The target was a LytR/AlgR family response regulator transcription factor from Ruminococcus sp., possibly just one domain of the full protein. The site was a stretch of strands and their connecting loops in the C-terminal half of the sequence, and the binder was a nanobody (VHH). All the structures and binding outcomes here came from computational prediction, and none was measured.

Target sequence: MVLENREQGRISVKLRDVTYIESNSHSIIYHFANNKDTIAVRDSIGEIEEAYRKFDFIRVHKKHIVNLKYVFNISRSNETVIFKSGSELPMSRGYKNAVDDALTEYLRRK

Starting nanobody: DVQLVESGGGLVQPGGSLRLSCAASESISSIKLLAWYRQGPGEQRELVAVILSGGGTAYADSVKGRFTISRDNAKNMVYLLMSNLRPEDTAVYYCNRGGKPPWGQGTQVTVSS

Predicted starting complex, target first:
């Protein structure tokens, strides 16, 4: 896919390399595996959630969408998503059950 | 910048046990995530076990039920108790905070008959 912003222009990236996406004001920030720099674009987190759901992306917070490919596990008690890298993100209480179900189904499938 | 030093590795027979230790240079009580990673020959470093400051733990499927992570905030120590060891557990084991450089030297665990 191609992302575009004022500072970097057009940047070709692979969706499979995105670890998580976050909202910051009216910017959407894409985070990548292997310590690549982030890319910020103007977009809507709700539209991103809908567009990428079929690619195993799931909303975990009002401001965060994660790629299940990179999720190590969750802690329900600590309300935390843990990535295979060892980094972590908060998971909102309202998303806890949906995230748990999605991760269980993802791991059951492979 | 906290330094984490691994120790307790060694040669062990299949089915054996080891306890790895990780000594921190300063207080770990405020560190949100501490973890053990491992890297086998020709492999990428992989996350094995995590412990969160709130006490929650998580494990890789390959070690679940055999490994136990713990932390002792008073001693600034993180431990990995490894039981029922298998040849595929052979690796250099690293202790780290959230996968951030710098990495320690690690401690070698070799499971061989």
């Amino acid at each position: 896919m191609v992302l575009e912003n004022r500072e970097q222009g057009r940047i070709s990236v692979k969706l499979r390399d995105v670890t998580y996406i976050e909202s910051n004001s009216h910017s959407i920030i894409y985070h990548f595996a292997n310590n690549k720099d982030t890319i910020a674009v103007r977009d809507s987190i709700g539209e991103i959630e809908e567009a990428y759901r079929k690619f195993d992306f799931i909303r975990v917070h009002k401001k965060h969408i994660v790629n299940l490919k990179y999720v190590f596990n969750i802690s329900r008690s600590n309300e935390t998503v843990i990535f295979k890298s060892g980094s972590e993100l908060p998971m909102s209480r309202g998303y806890k059950n949906a995230v748990d179900d999605a991760l269980t189904e993802y791991l059951r499938r492979k | 910048d906290v330094q984490l030093v691994e120790s307790g590795g060694g040669l062990v027979q299949p089915g054996g046990s080891l306890r790895l230790s990780c000594a921190a240079s300063e207080s770990i009580s405020s560190i949100k995530l501490l973890a053990w990673y491992r890297q086998g020959p020709g492999e990428q470093r992989e996350l094995v076990a995590v412990i969160l400051s709130g006490g929650g733990t998580a494990y890789a499927d390959s070690v679940k039920g055999r490994f136990t992570i713990s932390r002792d905030n008073a001693k600034n120590m993180v431990y990995l108790l490894m039981s029922n060891l298998r040849p595929e557990d052979t690796a250099v084991y690293y202790c780290n905070r959230g996968g951030k450089p710098p990495w320690g030297q690690g401690t070698q665990v070799t499971v061989s008959s």

Numbering runs sequentially along each chain, without any antibody scheme. In the starting model, the nanobody's CDR2 lay along target F72, N73, N78 and I82, while CDR1 reached target I82 and E88. The framework also took part, with Y37 hydrogen bonding to the backbone of target S85, and L47 and A60 resting against target F72. Every substitution below was in the nanobody, and each mutant was compared with the template, meaning the best design up to that point.

The first mutant combined G54H, G56M and Y59I, all in CDR2. G54 had grazed target N78, G56 had hydrogen bonded to N78 through its backbone, and Y59 had brushed target F72 and N73. The takeaway was that predicted binding deteriorated sharply. No reliable pose emerged, so there were no new contacts to inspect, and the loss could not be assigned to any one substitution.

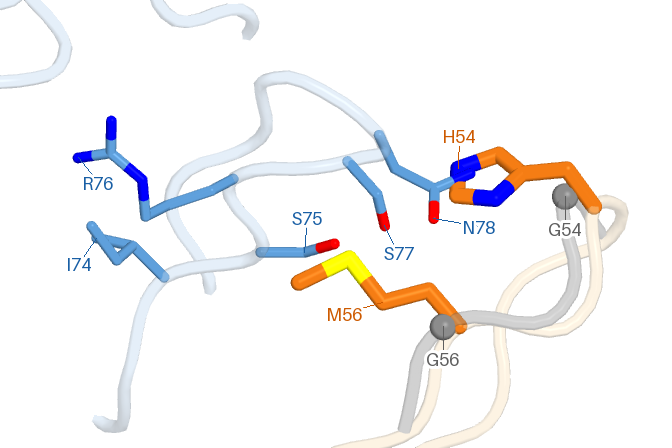
G56M and G54H overlaid on the template's pose near target S75, S77 and N78, with old side chains gray, new ones orange and target residues blue. Only one of the repeated predictions is pictured each time, with dashes for its possible hydrogen bonds; only those that persist from model to model count as bonds in the text.

Next came K32R, G56R and G98W. In CDR1, K32 had leaned on target E88. G56 had its backbone bond to target N78, and G98 in CDR3 had only skimmed target S85, G86 and S87. Introduced into the template, the trio produced a large loss in predicted binding. The complex could not be modelled with confidence. Replacing two glycines with bulky residues may have crowded the interface, but that was only a guess.

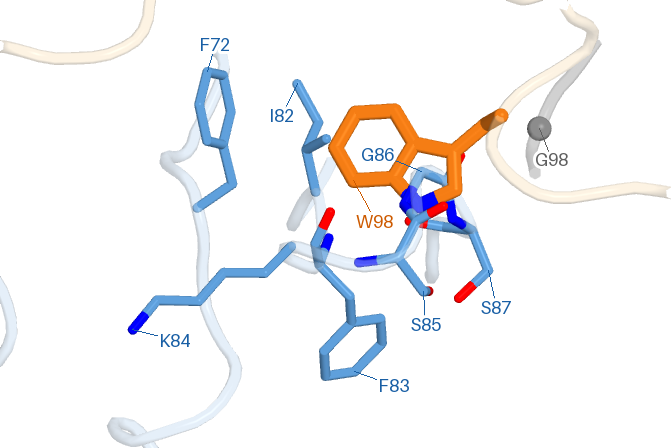
G98W overlaid on the template's pose near target S85, G86 and S87.

G54N was then made alone, at the glycine just within reach of target N78. So, this mutant versus the template: it was predicted to bind more weakly. Its placement on the target was uncertain, leaving no contacts to explain the result. Glycine allows backbone shapes that most residues find costly, which may have mattered in this version of the loop.

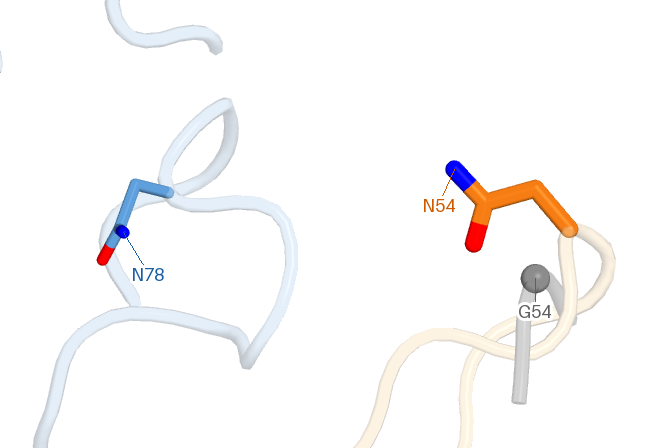
G54N beside target N78.

Another single substitution, G98E, put an acid where CDR3 passed lightly over target S85 to S87. The predicted verdict: a worse binder. Again there was no dependable pose. Possibly the spot had little room for a side chain, or offered no partner for a charge.

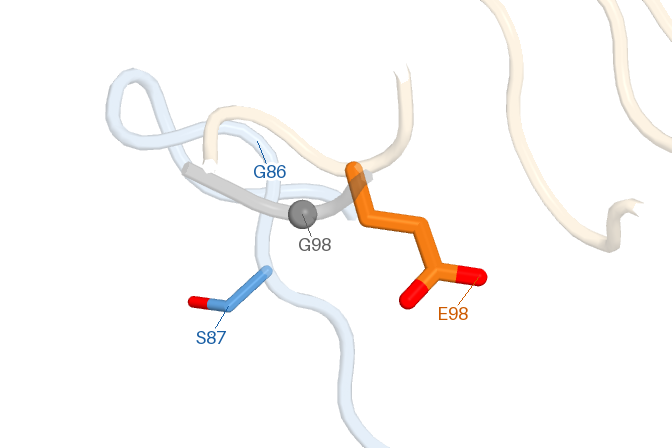
G98E beside target G86 and S87.

The following mutant carried G54D, Y59D and G98D. The old residues had only marginal contacts, with target N78, F72/N73 and S85 to S87 respectively. With these aspartates, interaction with the target was predicted to be disfavoured. No convincing complex formed. Changes at 54 and 98 had each hurt on their own, so the result said little about Y59D. The starting design remained the template.

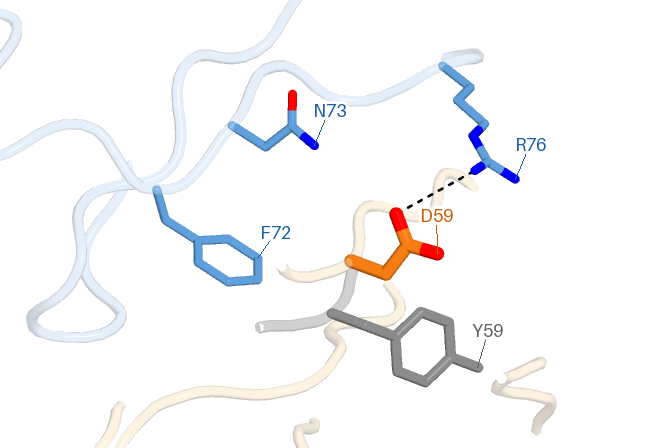
Y59D near target F72, N73 and R76.

G56E was tried by itself, replacing the glycine whose backbone bonded to target N78. Relative to the template, it seemed to favour complex formation in the model. E56 lay against target S75 and hydrogen bonded to S75, S77 and N78, although nanobody L33 lost contact with target E88. A carboxylate is a good acceptor for serine hydroxyls and asparagine amides, and glutamate probably had the length to reach this polar cluster. This mutant became the template.

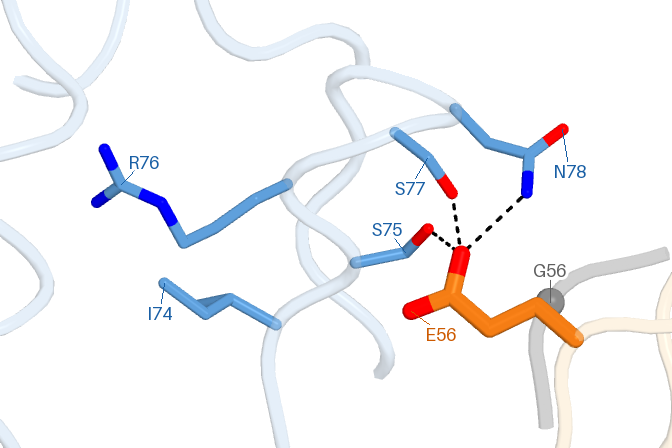
G56E beside target S75, S77 and N78.

E56N then exchanged that glutamate, with its bonds to target S75, S77 and N78, for a neutral amide. The takeaway here was a steep drop in predicted binding. The mutant had no trustworthy pose. Asparagine can hydrogen bond too, so polarity alone was apparently insufficient. The longer reach of glutamate, its charge, or both seemed to count.

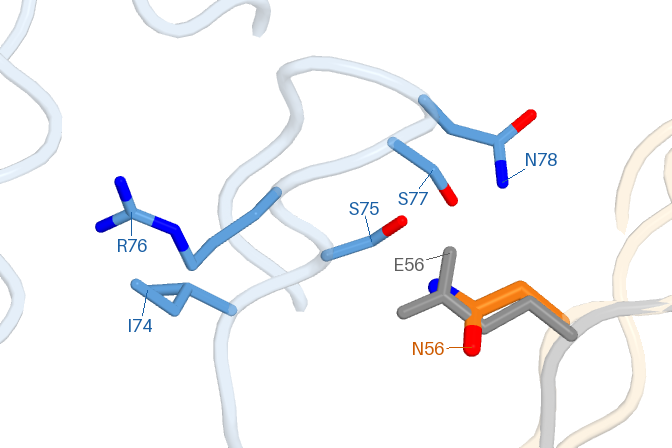
E56N overlaid on the template's pose near target S75, S77 and N78.

The next set was L52I, E56V and Y59S, all in CDR2. L52 had rested on target N78 and I82, E56 had bonded to the S75/S77/N78 cluster, and Y59 had grazed target F72. Put into the template, they produced a large loss in modelled binding, with no settled pose. Valine cannot make glutamate's side-chain hydrogen bonds, so E56V was the natural suspect, though the other two may have contributed.

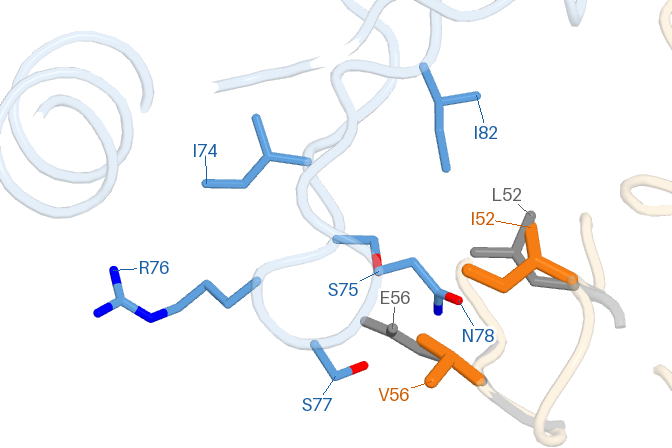
E56V and L52I overlaid on the template's pose near target S75, S77, N78 and I82.

V50F, Y59F and G98P followed. V50 in CDR2 had sat against target F72, Y59 had brushed the same ring, and G98 had skimmed target S85 to S87. Set against the template, this mutant was predicted to bind far more weakly. It could not be placed reliably. A phenylalanine too large for position 50 or a proline restricting CDR3 were both plausible causes, and the mutant did not separate them.

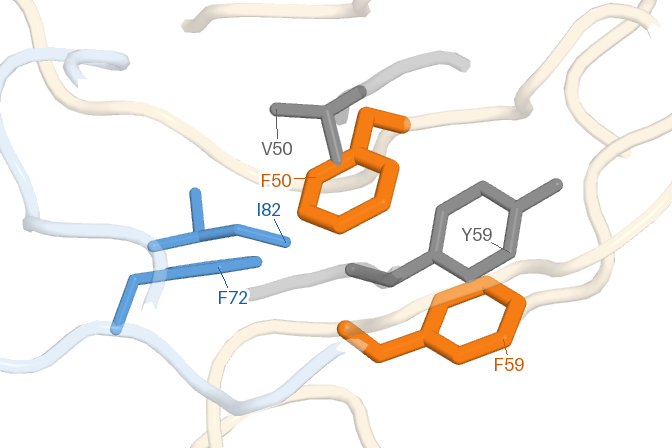
V50F and Y59F near target F72 and I82.

A58H enlarged a CDR2 alanine that, in the current template, touched target N73. The prediction for A58H: a better binder. H58 contacted both target F72 and N73 and hydrogen bonded to N73. Its imidazole offered a flat surface and polar nitrogens, which likely suited an aromatic residue next to an amide. Elsewhere, L33 regained target E88, while K32 slipped off E88 and L52 off target N78. A58H joined G56E in the template.

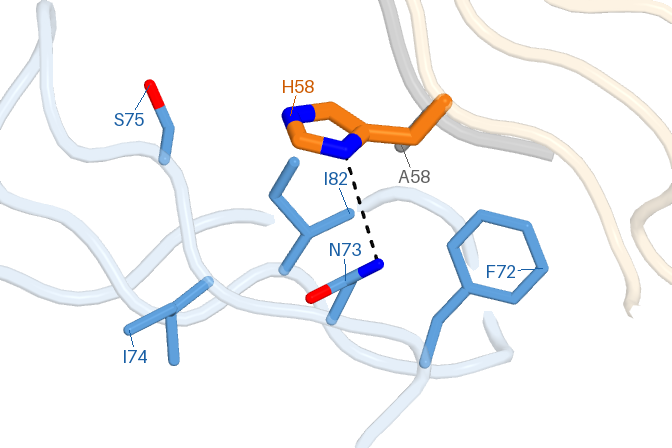
A58H beside target F72, N73 and I82.

G99I changed a CDR3 glycine that had only glancing contact with target S85. With this substitution, interaction with the target was expected to be disfavoured. I99 did settle against S85, but framework Y37 lost its own packing there. The isoleucine may simply have displaced a more useful contact.

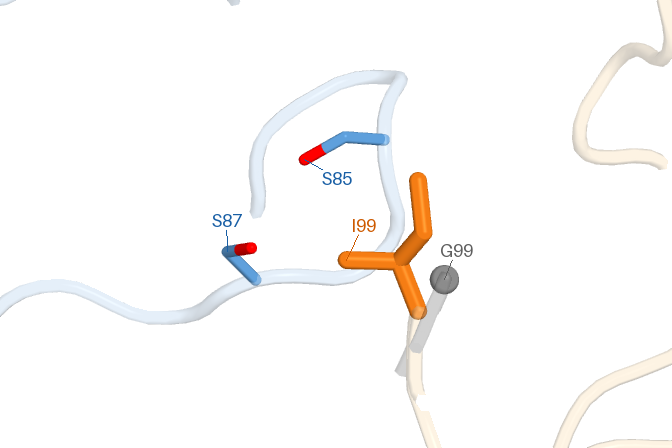
G99I beside target S85 and S87.

K32R, L52F and G54N were then made together. By now K32 only grazed target N78 and E88, L52 was loosely near target S75, S77, N78 and E88, and G54 had no consistent contact. Relative to the template, the combination appeared to favour the predicted complex. R32 formed a salt bridge with E88 and hydrogen bonded to the backbone of N78. F52 spread across target S75, N78, T80, I82 and E88, and N54 hydrogen bonded to S77 and N78. E56 also picked up a bond to N78 and H58 reached I82, while V50 left target F72.

The ring probably filled space that leucine had left open, with the polar side chains securing its edges, but no single substitution could take the credit. G54N had hurt on its own in the starting design, so its effect may have depended on its neighbours. All three were carried forward.

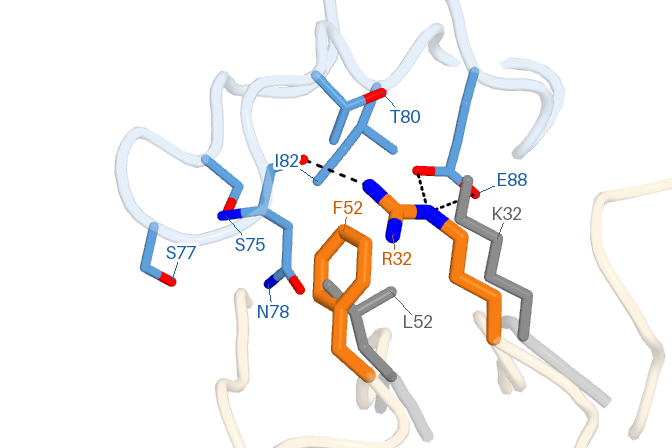
L52F and K32R among target S75, N78, T80, I82 and E88.

F52N put a small polar residue in place of the ring covering target S75, N78, T80, I82 and E88. The takeaway was that computed binding deteriorated. N52 hydrogen bonded to target S75 and S77 and touched N78, but no longer covered T80, I82 or E88. Nanobody N54 and E56 both lost their bonds to N78, and H58 left I82. New contacts, including a bond from E56 to the backbone of target R76, apparently did not make up for the missing ring.

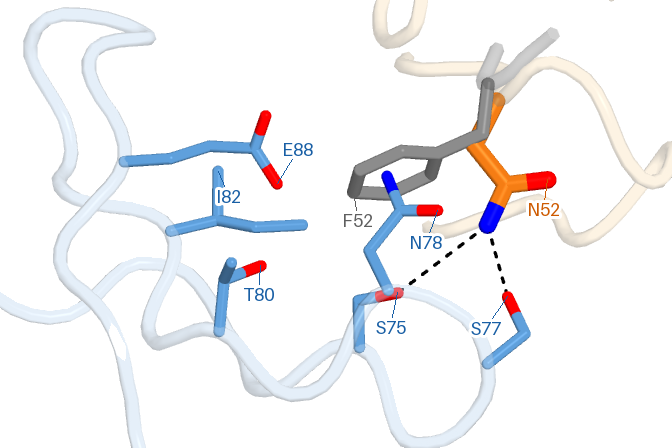
F52N near target S75, S77, N78, T80 and I82.

Y59N replaced the tyrosine that just brushed target F72. Introduced into the template, it produced essentially no net change in predicted binding. N59 was equally peripheral, while V50 regained F72 and H58 lost target I82. Position 59 seemed to contribute little directly, and the template kept its tyrosine.

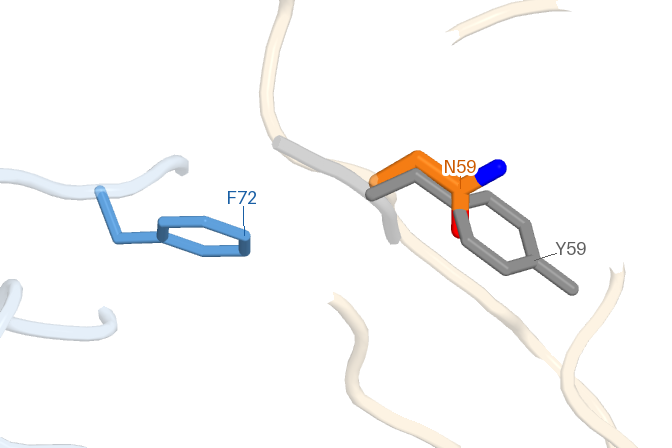
Y59N beside target F72.

H58A restored the original alanine in place of the histidine that bonded to target N73 and lay against N73 and I82. So, compared with the template, this mutant was predicted to bind more weakly. A58 still touched N73, but the hydrogen bond and the I82 contact were gone, and V50 returning to target F72 did not compensate. That agreed with the earlier gain from A58H, now in a different background.

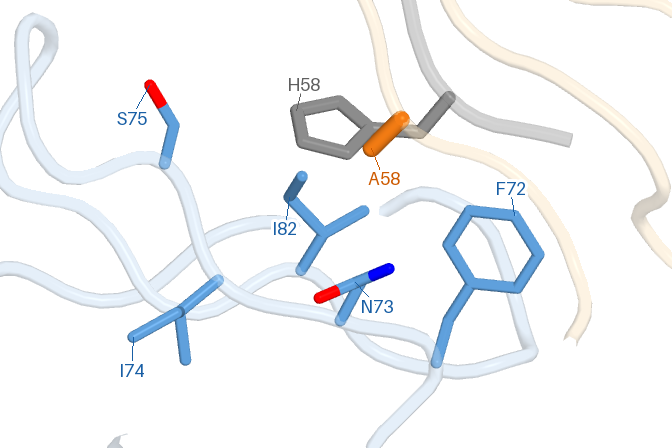
H58A near target F72, N73 and I82.

L33W enlarged the CDR1 leucine that rested against target E88. The modelled result: a much worse binder. W33 contacted target G86 and E88 and even hydrogen bonded to E88. However, Y37 shifted to G86, losing both its packing against target S85 and its bond to that backbone, and L47 lost target K84. The indole probably pushed the framework away from the K84/S85 loop, costing more than it added.

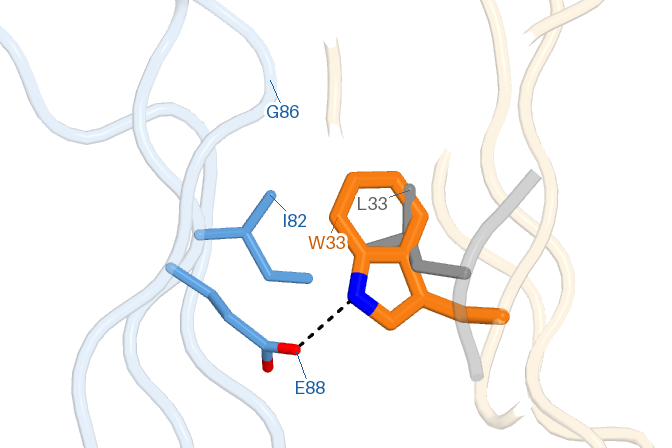
L33W beside target I82, G86 and E88.

F52A cut the ring lying over target S75, N78, T80, I82 and E88 back to a methyl group. Under this substitution, interaction with the target was predicted to be strongly disfavoured. A52 retained only a faint contact with N78, and R32, though touching N78, lost its bond to that backbone. V50 and H58 gained contact with target F72. Together with F52N, this suggested that the ring both covered the patch and helped position its hydrogen-bonding neighbours.

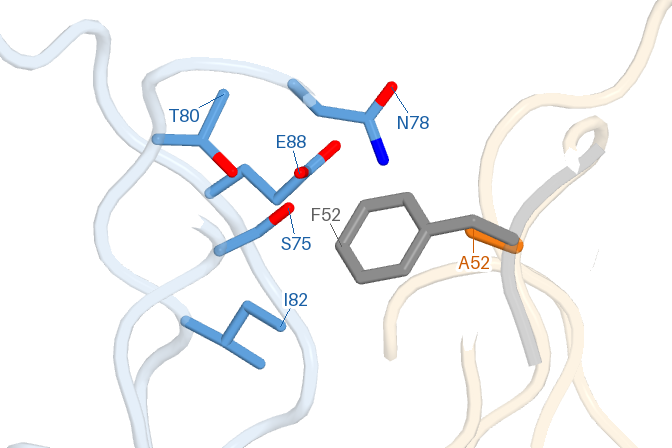
F52A near target S75, N78, T80, I82 and E88.

The best design overall carried K32R, L52F, G54N, G56E and A58H. Its predicted binding was far better than that of the starting nanobody, and its interface was modelled with confidence.

Final nanobody: DVQLVESGGGLVQPGGSLRLSCAASESISSIRLLAWYRQGPGEQRELVAVIFSNGETHYADSVKGRFTISRDNAKNMVYLLMSNLRPEDTAVYYCNRGGKPPWGQGTQVTVSS

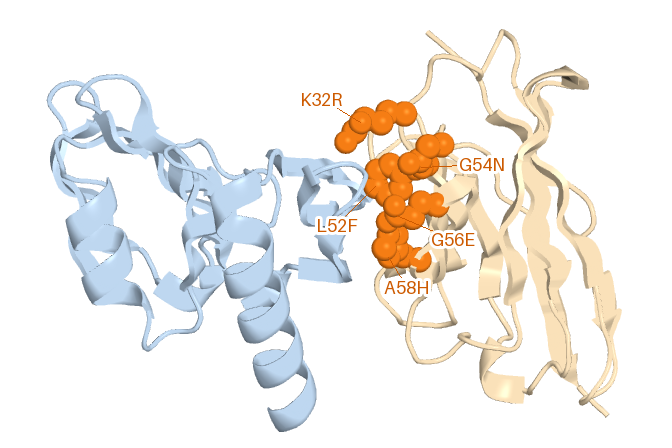
The whole final complex, with the target pale blue, the nanobody pale orange and the side chains that differ from the start shown as orange spheres.

For this target, the predictions favoured an interface centred on CDR2. They called for a large aromatic at nanobody position 52 to cover target S75, N78, T80, I82 and E88, glutamate at 56 to hydrogen bond with S75, S77 and N78, and histidine at 58 to engage N73. Arginine at 32, paired with target E88, and asparagine at 54, bonded to S77 and N78, fitted that arrangement, though they were favoured only in combination with F52. Framework Y37, L47 and A60 held the other side at target S85, K84 and F72, and position 59 tolerated asparagine.

The predictions argued against shrinking 52 or 58, replacing the glutamate at 56, putting tryptophan in place of leucine at 33, or adding side chains at the CDR3 glycines 98 and 99. In particular, a new contact was a poor trade whenever it came with Y37 losing its hold on target S85.